The target was protein 55, shown here with a sequence that may cover only one domain: MGLVTNLEIRINSIQFVDDERVNVRFQGVDQEGQINLNGYVVATQMEYFQNAGMDPLKELVKQKIVERIEGTGVEEEGAAE

The starting antibody Fv, numbered sequentially along each chain, was: VH: QVQLQESGAELVRPGASVKLSCKASGYTFTKFATNWVKQRPGQGLEWIGNIVAGLDKANYNQKFKDKATLTVDKSSNTAYIQLSSPTSEDSAVYYCTRLGKQGLYWGQGTTLTVSA VL: DIQLTQSPALMSASPGEKVTMTCSASSSINDMYWYQQKPRSSPKPWIYLVSTSASGVPARFSGSGSGTSYSLTISSMEAEDAATYYCQQVYVGAFTFGGGTKLELK

The two are predicted to dock like this:
């Protein structure tokens, strides 16, 4: 499976939306400038503070994007939408 | 209710190590970072660092990395800050905090006085 | 990394006056917290998400701003509003506080 390894991430905002959830808003552009993503990923406070620093946080964002694209970590095994 | 109960005021001599505590209740301690903030008399707020209780992992403001050591005791839901080789510059109120939706939950603060 | 510069450091206002204080950020994160602190007390959450009042904050307080420029406004000063106000951002796992604006009753 190809990962989005050349996606440049810029962190736009970090919002603690409740006691557990942190929204990390981002802009992502590939090296060729052909793909442009923006939105946010949801992390726990633990995940966020475990990945303190700009580079670790960007990697966390990339990981969460890939999980969303591939469906990795879906809550229910075999569940249909 | 989120509560952060800090240890009582301390009076120490210069160079005598000191350890302040912050007991958390009303939430799952291991899921959150505890932040420490210093405020000298008549001065502003300075972030010292935080510790992610579930991971026992600390992040420090570079200014304080050689002064402060942050630890936790997960069994008692207690965070600690230890100050090495205290000087008069370390005399301050020390707050423990936890970030929530509306901003930081604050402990009541511990006054540390370093005097000869 | 992030610096927050609050202005003015000290100001006074008479009852009924409109009060505006500012917080300039060195980075554009588009988020801001404000805290009120009275002597010998812990800071209290006051404004979050730039413009949302924390629980129990009087309606006369409002927050605004975006990018690198943020403000806290009191539409009509009351004696109880005399306090020090701090802005704060959370940036990549670190907290940064402004230097504070001390508001005195004139």
């Amino acid at each position: 499976m190809g990962l989005v390894t050349n996606l440049e991430i810029r962190i736009n905002s970090i919002q603690f939306v409740d006691d557990e959830r942190v929204n990390v808003r981002f802009q992502g552009v590939d090296q060729e400038g052909q793909i442009n993503l923006n939105g946010y990923v949801v992390a726990t406070q633990m995940e966020y503070f475990q990945n303190a620093g700009m580079d670790p946080l960007k990697e966390l964002v990339k990981q969460k994007i890939v999980e969303r694209i591939e469906g990795t970590g879906v809550e229910e095994e075999g569940a249909a939408e | 209710q989120v509560q952060l109960q800090e240890s009582g005021a301390e009076l120490v001599r210069p160079g005598a190590s000191v350890k302040l505590s912050c007991k958390a209740s009303g939430y799952t301690f291991t899921k959150f970072a505890t932040n420490w903030v210093k405020q000298r008399p008549g001065q502003g707020l300075e972030w010292i660092g935080n510790i992610v209780a579930g991971l026992d992992k600390a992040n420090y403001n570079q200014k304080f990395k050689d002064k402060a050591t942050l630890t936790v005791d997960k069994s008692s839901n207690t965070a600690y800050i230890q100050l090495s080789s205290p000087t008069s510059e370390d005399s301050a109120v020390y707050y423990c905090t936890r970030l929530g939706k509306q901003g930081l939950y604050w402990g009541q603060g511990t006054t540390l006085t370093v005097s000869a | 990394d992030i610096q927050l510069t609050q202005s003015p450091a000290l100001m006074s206002a008479s009852p009924g006056e409109k009060v505006t204080m500012t917080c300039s950020a060195s980075s554009s994160i588009n988020d801001m917290y404000w805290y009120q602190q009275k002597p010998r007390s812990s800071p209290k959450p006051w404004i979050y998400l730039v413009s949302t009042s924390a629980s129990g904050v009087p309606a006369r307080f409002s927050g605004s701003g975006s990018g690198t420029s943020y403000s806290l406004t009191i539409s009509s000063m009351e004696a109880e509003d005399a306090a020090t106000y701090y802005c704060q951002q959370v940036y990549v796992g670190a907290f940064t506080f402004g230097g504070g604006t001390k508001l005195e009753l004139k």

All structures and effects on binding are a prediction model's presumably reasonable guesses, and none was measured.

The first candidate combined heavy-chain F32->W and K57->T. F32 had rested against target D19, E20 and Q45, and K57 had hydrogen-bonded to the backbone of target Q50. The pair was predicted to underperform the baseline, here the starting design, by a wide margin. No reliable complex emerged. The larger ring may have been crowded, or threonine too short to reach the target, but these effects could not be separated.

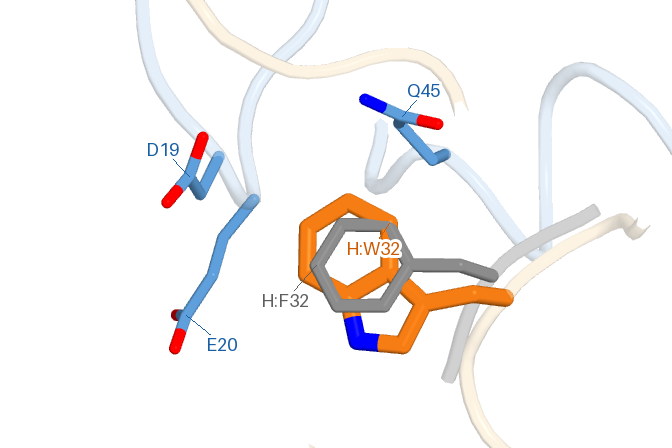
Heavy-chain F32->W is shown near target D19, E20 and Q45, with the old side chain gray, the new one orange and target residues blue. Throughout, dashed lines are the polar contacts of just the one model drawn; the text counts only contacts that most of the models share.

Heavy-chain Y105->F was next paired with light-chain G93->K. Y105 had grazed target D19, while the G93 backbone had hydrogen-bonded to target Y48. With these replacements, predicted binding weakened. F105 still grazed D19, but K93 exchanged the Y48 bond for contact with target A52, and neighboring light-chain V90 and V92 lost contacts. A long side chain at 93 probably displaced this CDR-L3 loop.

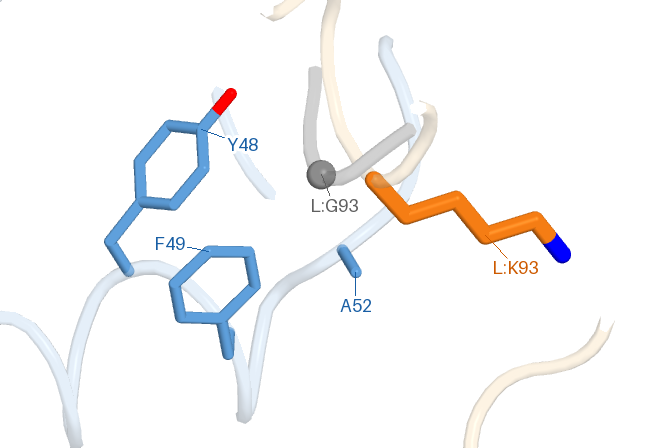
Light-chain G93->K is shown with target Y48, F49 and A52.

Light-chain V92->Y and A94->F flanked that glycine. V92 had contacted target G53, M54 and L57 and made backbone hydrogen bonds to Y48 and G53, whereas A94 had no persistent contact. In the model, this variant engaged the target more strongly than the baseline did, and took its place. Y92 kept valine's interactions and also reached target I11, while F94 lay against target A52. The rings likely buried more nonpolar surface, although neither could be credited alone.

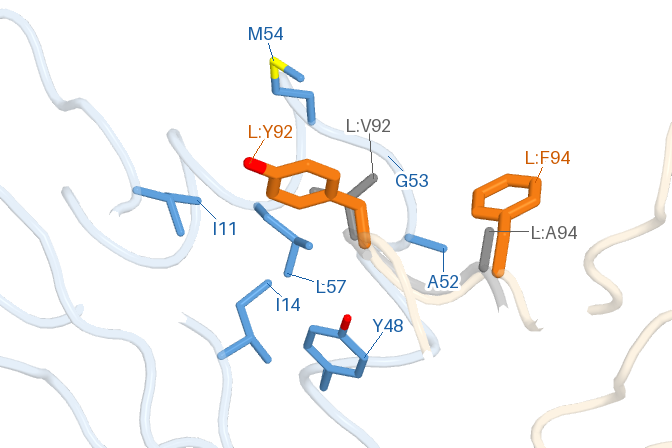
Light-chain V92->Y and A94->F are shown with target I11, Y48, A52, G53, M54 and L57.

Heavy-chain K101->N came with light-chain G93->F. K101 had lain along target V17 and D18 with its backbone bonded to D19, and G93 had bonded to target Y48. Adding these replacements was expected to make binding far weaker. The antibody could not be placed with confidence, so no contacts explained the loss, though crowding at 93 was again plausible.

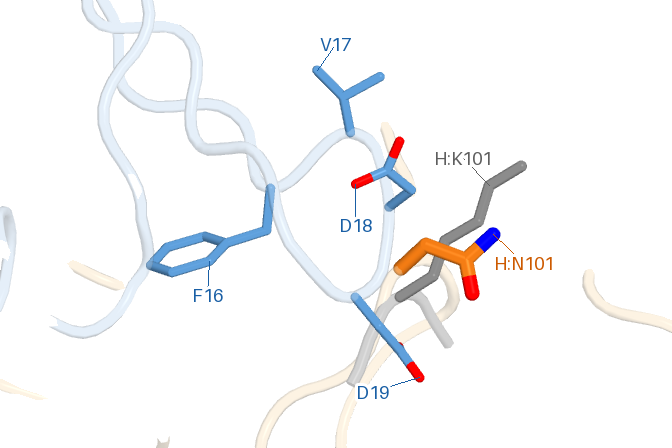
Heavy-chain K101->N is shown with target F16, V17, D18 and D19.

Heavy-chain L104->M and light-chain M32->L changed residues that had no lasting contact with the target. The exchange had a roughly neutral influence on computed binding and was not kept. Neither new residue engaged the target, although light-chain N30 now met target S13. Both positions apparently tolerated a similar hydrophobic side chain.

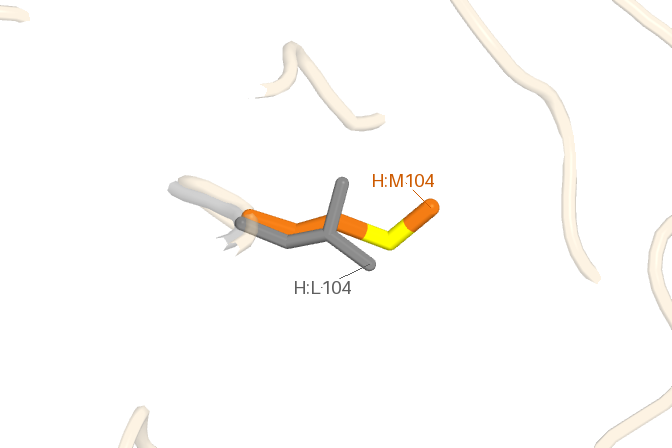
Heavy-chain L104->M is shown, with no target residue near enough to draw.

Light-chain Y33->Q and G93->A altered a tyrosine that had brushed target F16 and the glycine bonded to target Y48. With both present, the predicted hold on the target was about the same, and the baseline stayed. A93 preserved the backbone bond and fitted against target Y48, F49 and A52, while Q33 made no stable contact. A methyl group seemed small enough for position 93.

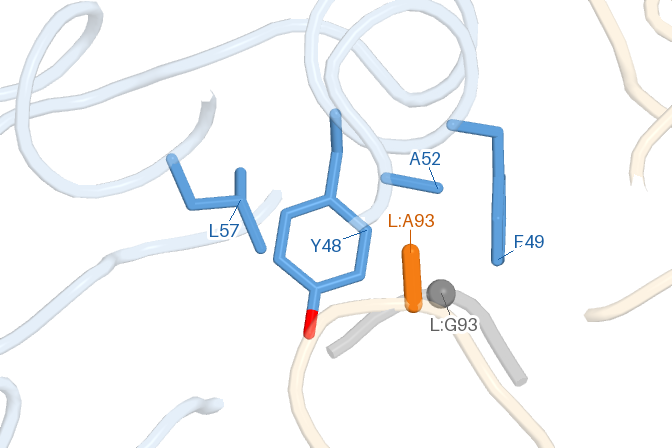
Light-chain G93->A is shown with target Y48, F49, A52 and L57.

Heavy-chain Y105->D and light-chain G93->I revisited the marginal contact with target D19 and the backbone bond to target Y48, respectively. This candidate underperformed the baseline in the prediction. D105 made no regular contact, and I93 touched target A52 without bonding to Y48. Heavy-chain N59 also lost its bond to the target F49 backbone, suggesting that the branched side chain shifted the interface beyond its own loop.

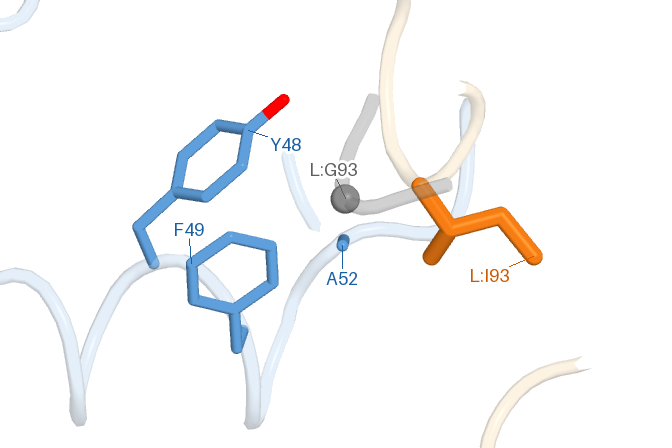
Light-chain G93->I is shown with target Y48, F49 and A52.

Light-chain D31->W was combined with light-chain G93->R. D31 had only skimmed target I14, and G93 had supplied the bond to target Y48. With this pair, modelled binding weakened sharply. W31 hydrogen-bonded to the target backbone at I14 and R93 at A52, yet the Y48 bond disappeared, as did heavy-chain interactions with target E20, M46 and F49. The new bonds apparently could not offset a poorer overall fit.

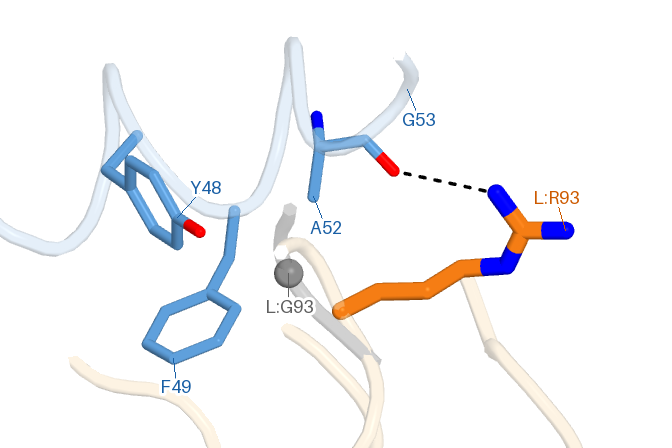
Light-chain G93->R is shown with target Y48, F49, A52 and G53.

Heavy-chain K31->R and Y105->P changed peripheral residues: K31 had lightly touched target Q45 and M46, and Y105 target D19. The variant was predicted to engage the target about as strongly as the baseline, which was retained. R31 formed a salt bridge with target E20, P105 made no persistent contact, and heavy-chain V52 lost target M46. A salt bridge at the rim may have been worth little because water competes for the charges.

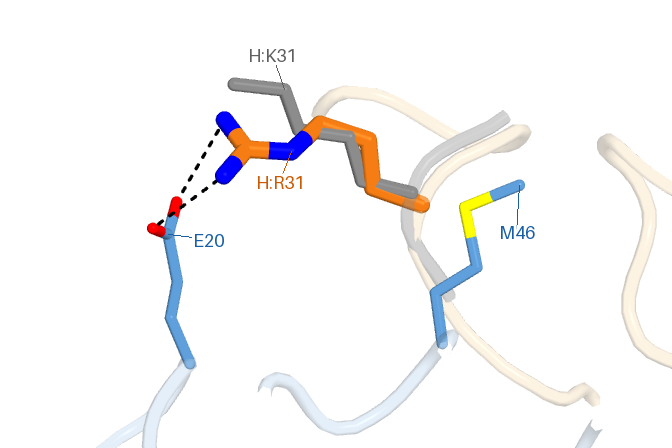
Heavy-chain K31->R is shown with target E20 and M46.

Heavy-chain N50->I accompanied light-chain G93->L. N50 had grazed target F49, next to the target Y48 bonded by G93. Adding the pair was expected to make binding weaker. Both new side chains pressed against F49, but the Y48 bond was lost, along with those from heavy-chain K57 and N59 to the target backbone. The extra hydrophobic contact likely came at the expense of hydrogen-bond geometry.

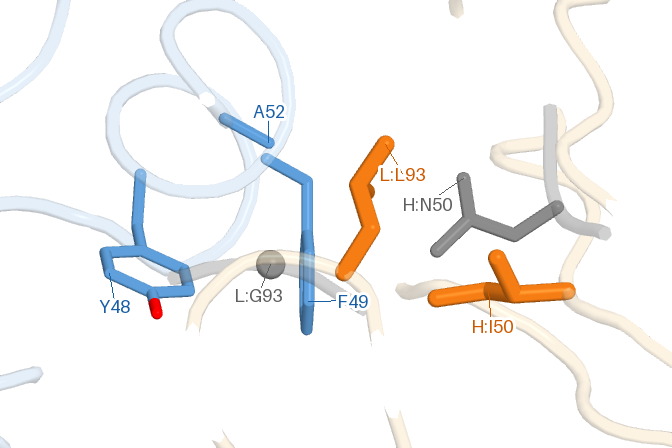
Light-chain G93->L and heavy-chain N50->I are shown with target Y48, F49 and A52.

Heavy-chain K101->Y was tested with light-chain D31->N. K101 had contacted target V17, D18 and D19, while D31 had scarcely reached target I14. The replacements favored predicted binding, and the candidate became the baseline. Y101 retained lysine's contacts, including the backbone bond to D19, and added target F16, whereas N31 had no stable contact. Aromatic packing against F16 was a likely contributor, though it was not isolated.

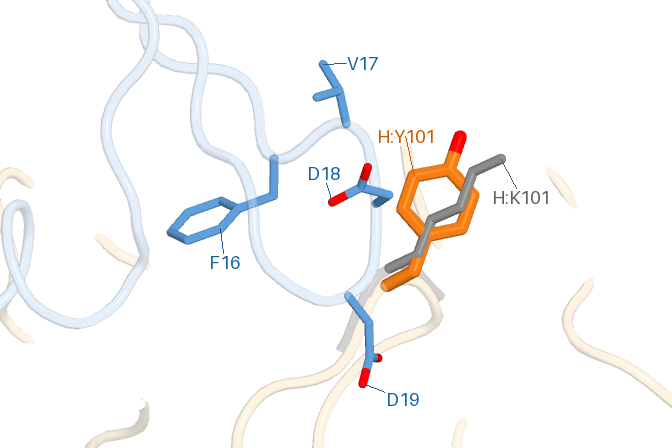
Heavy-chain K101->Y is shown with target F16, V17, D18 and D19.

Heavy-chain Y101->M and light-chain N30->S replaced the tyrosine spanning target F16 to D19 and an asparagine resting on target S13. With both present, the computed hold on the target loosened. M101 kept V17 and D18 but lost F16 and the D19 backbone bond, and S30 only brushed target N12 and S13. A flexible hydrophobic chain seemed a poor substitute for the ring, although the shorter serine may also have mattered.

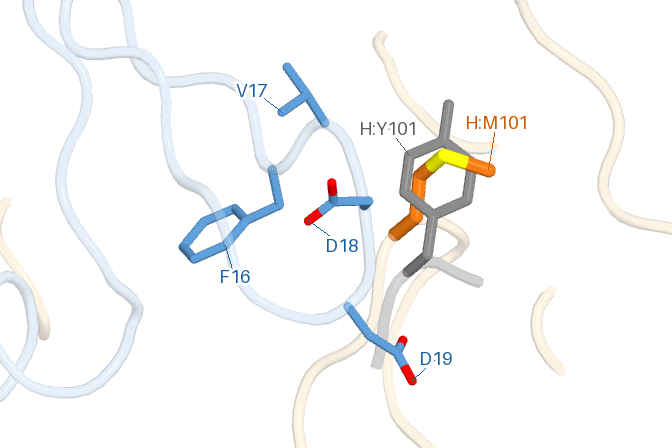
Heavy-chain Y101->M is shown with target F16, V17, D18 and D19.

Heavy-chain N50->I and N59->D both lay near target F49, which N50 had grazed and whose backbone N59 had hydrogen-bonded. In predicted binding, the pair fell far short of the baseline. I50 packed against F49, but D59 lost the bond, and heavy-chain packing against target M46 and Q50 diminished. Aspartate lacks asparagine's amide donor and may have been repelled by a backbone carbonyl. Isoleucine, also present in an earlier unfavorable candidate, could have shared the blame.

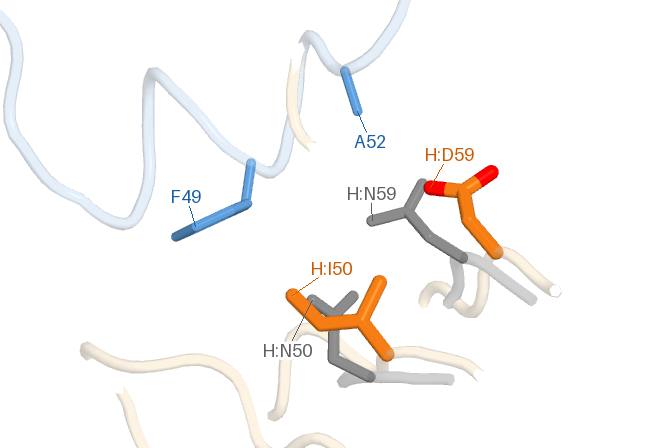
Heavy-chain N59->D and N50->I are shown with target F49 and A52.

Heavy-chain Y101->P was combined with light-chain Y92->G. Y101 had spanned target F16 to D19, and Y92 in this baseline covered target I11, I14, G53, M54 and L57. With these replacements, predicted binding weakened greatly. P101 touched only D18, and proline has no backbone NH to donate. G92 kept the backbone bonds to target Y48 and G53 but none of the packing, suggesting that those bonds could not stand in for buried side-chain surface.

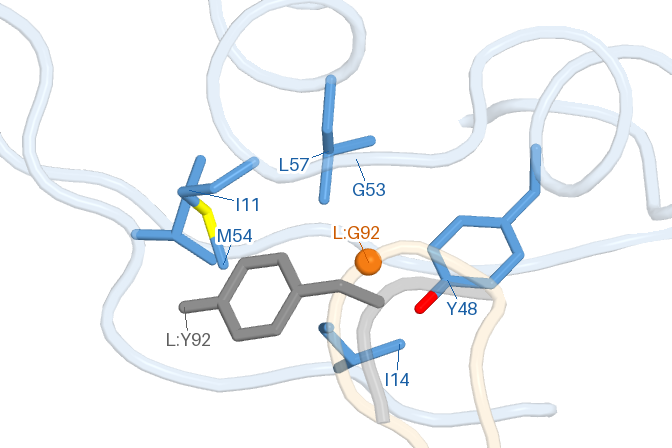
Light-chain Y92->G is shown with target I11, I14, Y48, G53, M54 and L57.

Heavy-chain K57->M came with light-chain Y92->D. K57 had touched and hydrogen-bonded to target Q50, while Y92 had covered the nonpolar patch around target M54 and L57. In the model, the variant engaged the target far less strongly than the baseline did. No dependable binding mode was found. Placing a carboxylate on that patch was probably costly, but there were no contacts to confirm this.

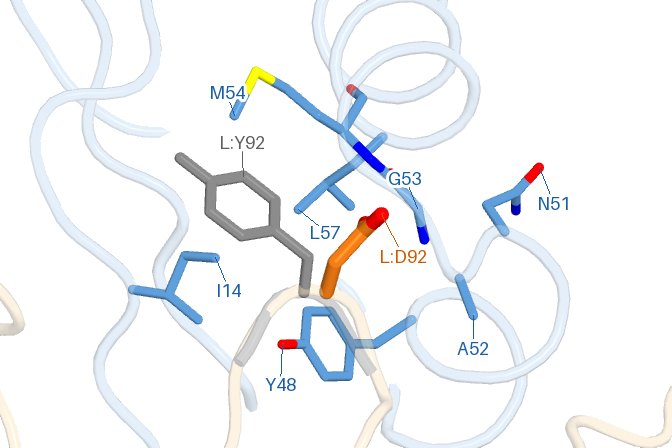
Light-chain Y92->D is shown laid onto the baseline's pose, near target I14, Y48, G53, M54 and L57.

Heavy-chain L99->V was paired with light-chain F94->I. L99 had contacted target F16 and F49 with its backbone bonded to Q45, and F94 had rested on target A52. Adding both was expected to make binding weaker. V99 retained leucine's partners, but I94 no longer held A52. Heavy-chain Y101 also lost target F16, and light-chain Y92 lost target I14, so the smaller side chains may have given their neighbors less support.

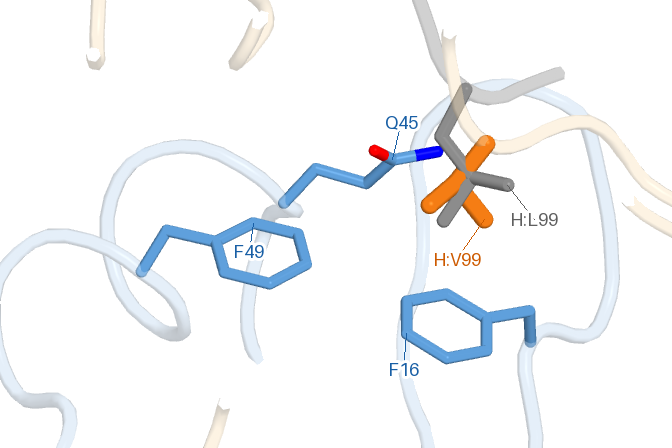
Heavy-chain L99->V is shown with target F16, Q45 and F49.

Heavy-chain L55->T was tested with light-chain T52->N. L55 had lain against target M46 and Q50, whereas T52 had no lasting contact. The replacements favored modelled binding and were carried forward. T55 gave up M46 but both touched and hydrogen-bonded to Q50, while N52 stayed out of contact. Heavy-chain K31 and light-chain N30 gained bonds to the target backbone at M46 and I14, respectively, and heavy-chain K57 lost its bond to Q50. A small hydroxyl-bearing side chain plausibly suited the polar glutamine, although its effect was not isolated.

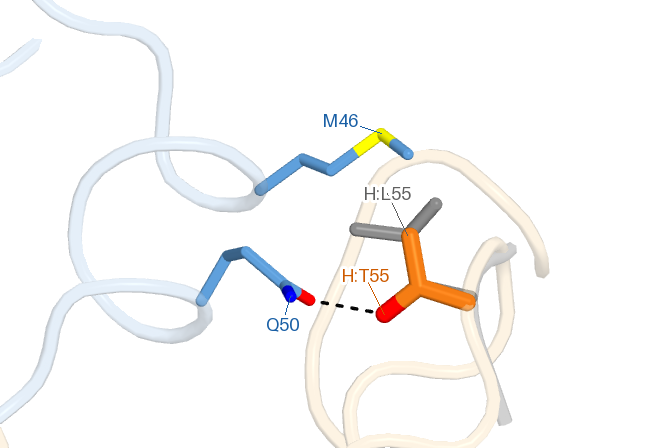
Heavy-chain L55->T is shown with target M46 and Q50.

That candidate was the best overall, with a confidently modelled interface and far better predicted binding than the starting design. It carried heavy-chain L55->T and K101->Y and light-chain D31->N, T52->N, V92->Y and A94->F.

Its sequence was: VH: QVQLQESGAELVRPGASVKLSCKASGYTFTKFATNWVKQRPGQGLEWIGNIVAGTDKANYNQKFKDKATLTVDKSSNTAYIQLSSPTSEDSAVYYCTRLGYQGLYWGQGTTLTVSA VL: DIQLTQSPALMSASPGEKVTMTCSASSSINNMYWYQQKPRSSPKPWIYLVSNSASGVPARFSGSGSGTSYSLTISSMEAEDAATYYCQQVYYGFFTFGGGTKLELK

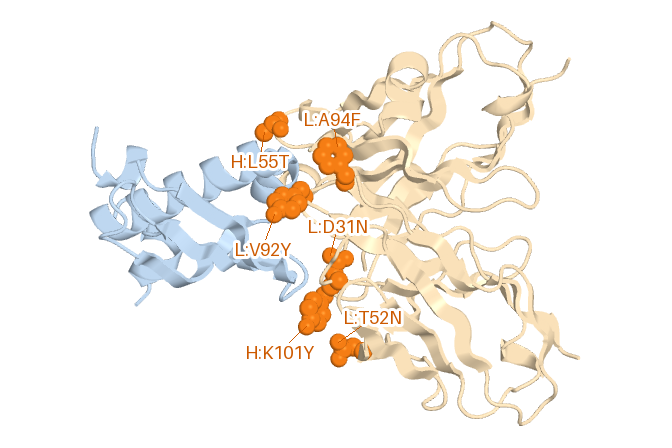
The whole final complex is shown with the target pale blue, the antibody pale orange and the side chains that differ from the start as orange spheres.

Overall, the predictions favored aromatic side chains on the target's nonpolar surfaces: light-chain Y92 against target I11, I14, M54 and L57, light-chain F94 against target A52, and heavy-chain Y101 against target F16 and V17. These supplemented a core in which heavy-chain A33, V52 and L99 and light-chain F95 surrounded target F49. The favored polar anchors were an amide at heavy-chain 59 for the target F49 backbone, a hydroxyl at heavy-chain 55 for target Q50, and the unvaried salt bridge from heavy-chain R98 to target D19. Light-chain 93 kept its backbone bond to target Y48 only as glycine or alanine.

The predictions disfavored bulky residues at light-chain 93, removal of the rings at light-chain 92 and 94 or heavy-chain 101, and acidic residues at light-chain 92 or heavy-chain 59. Because replacements always came in pairs, these preferences remained inferences, of which the size limit at light-chain 93 was the best supported.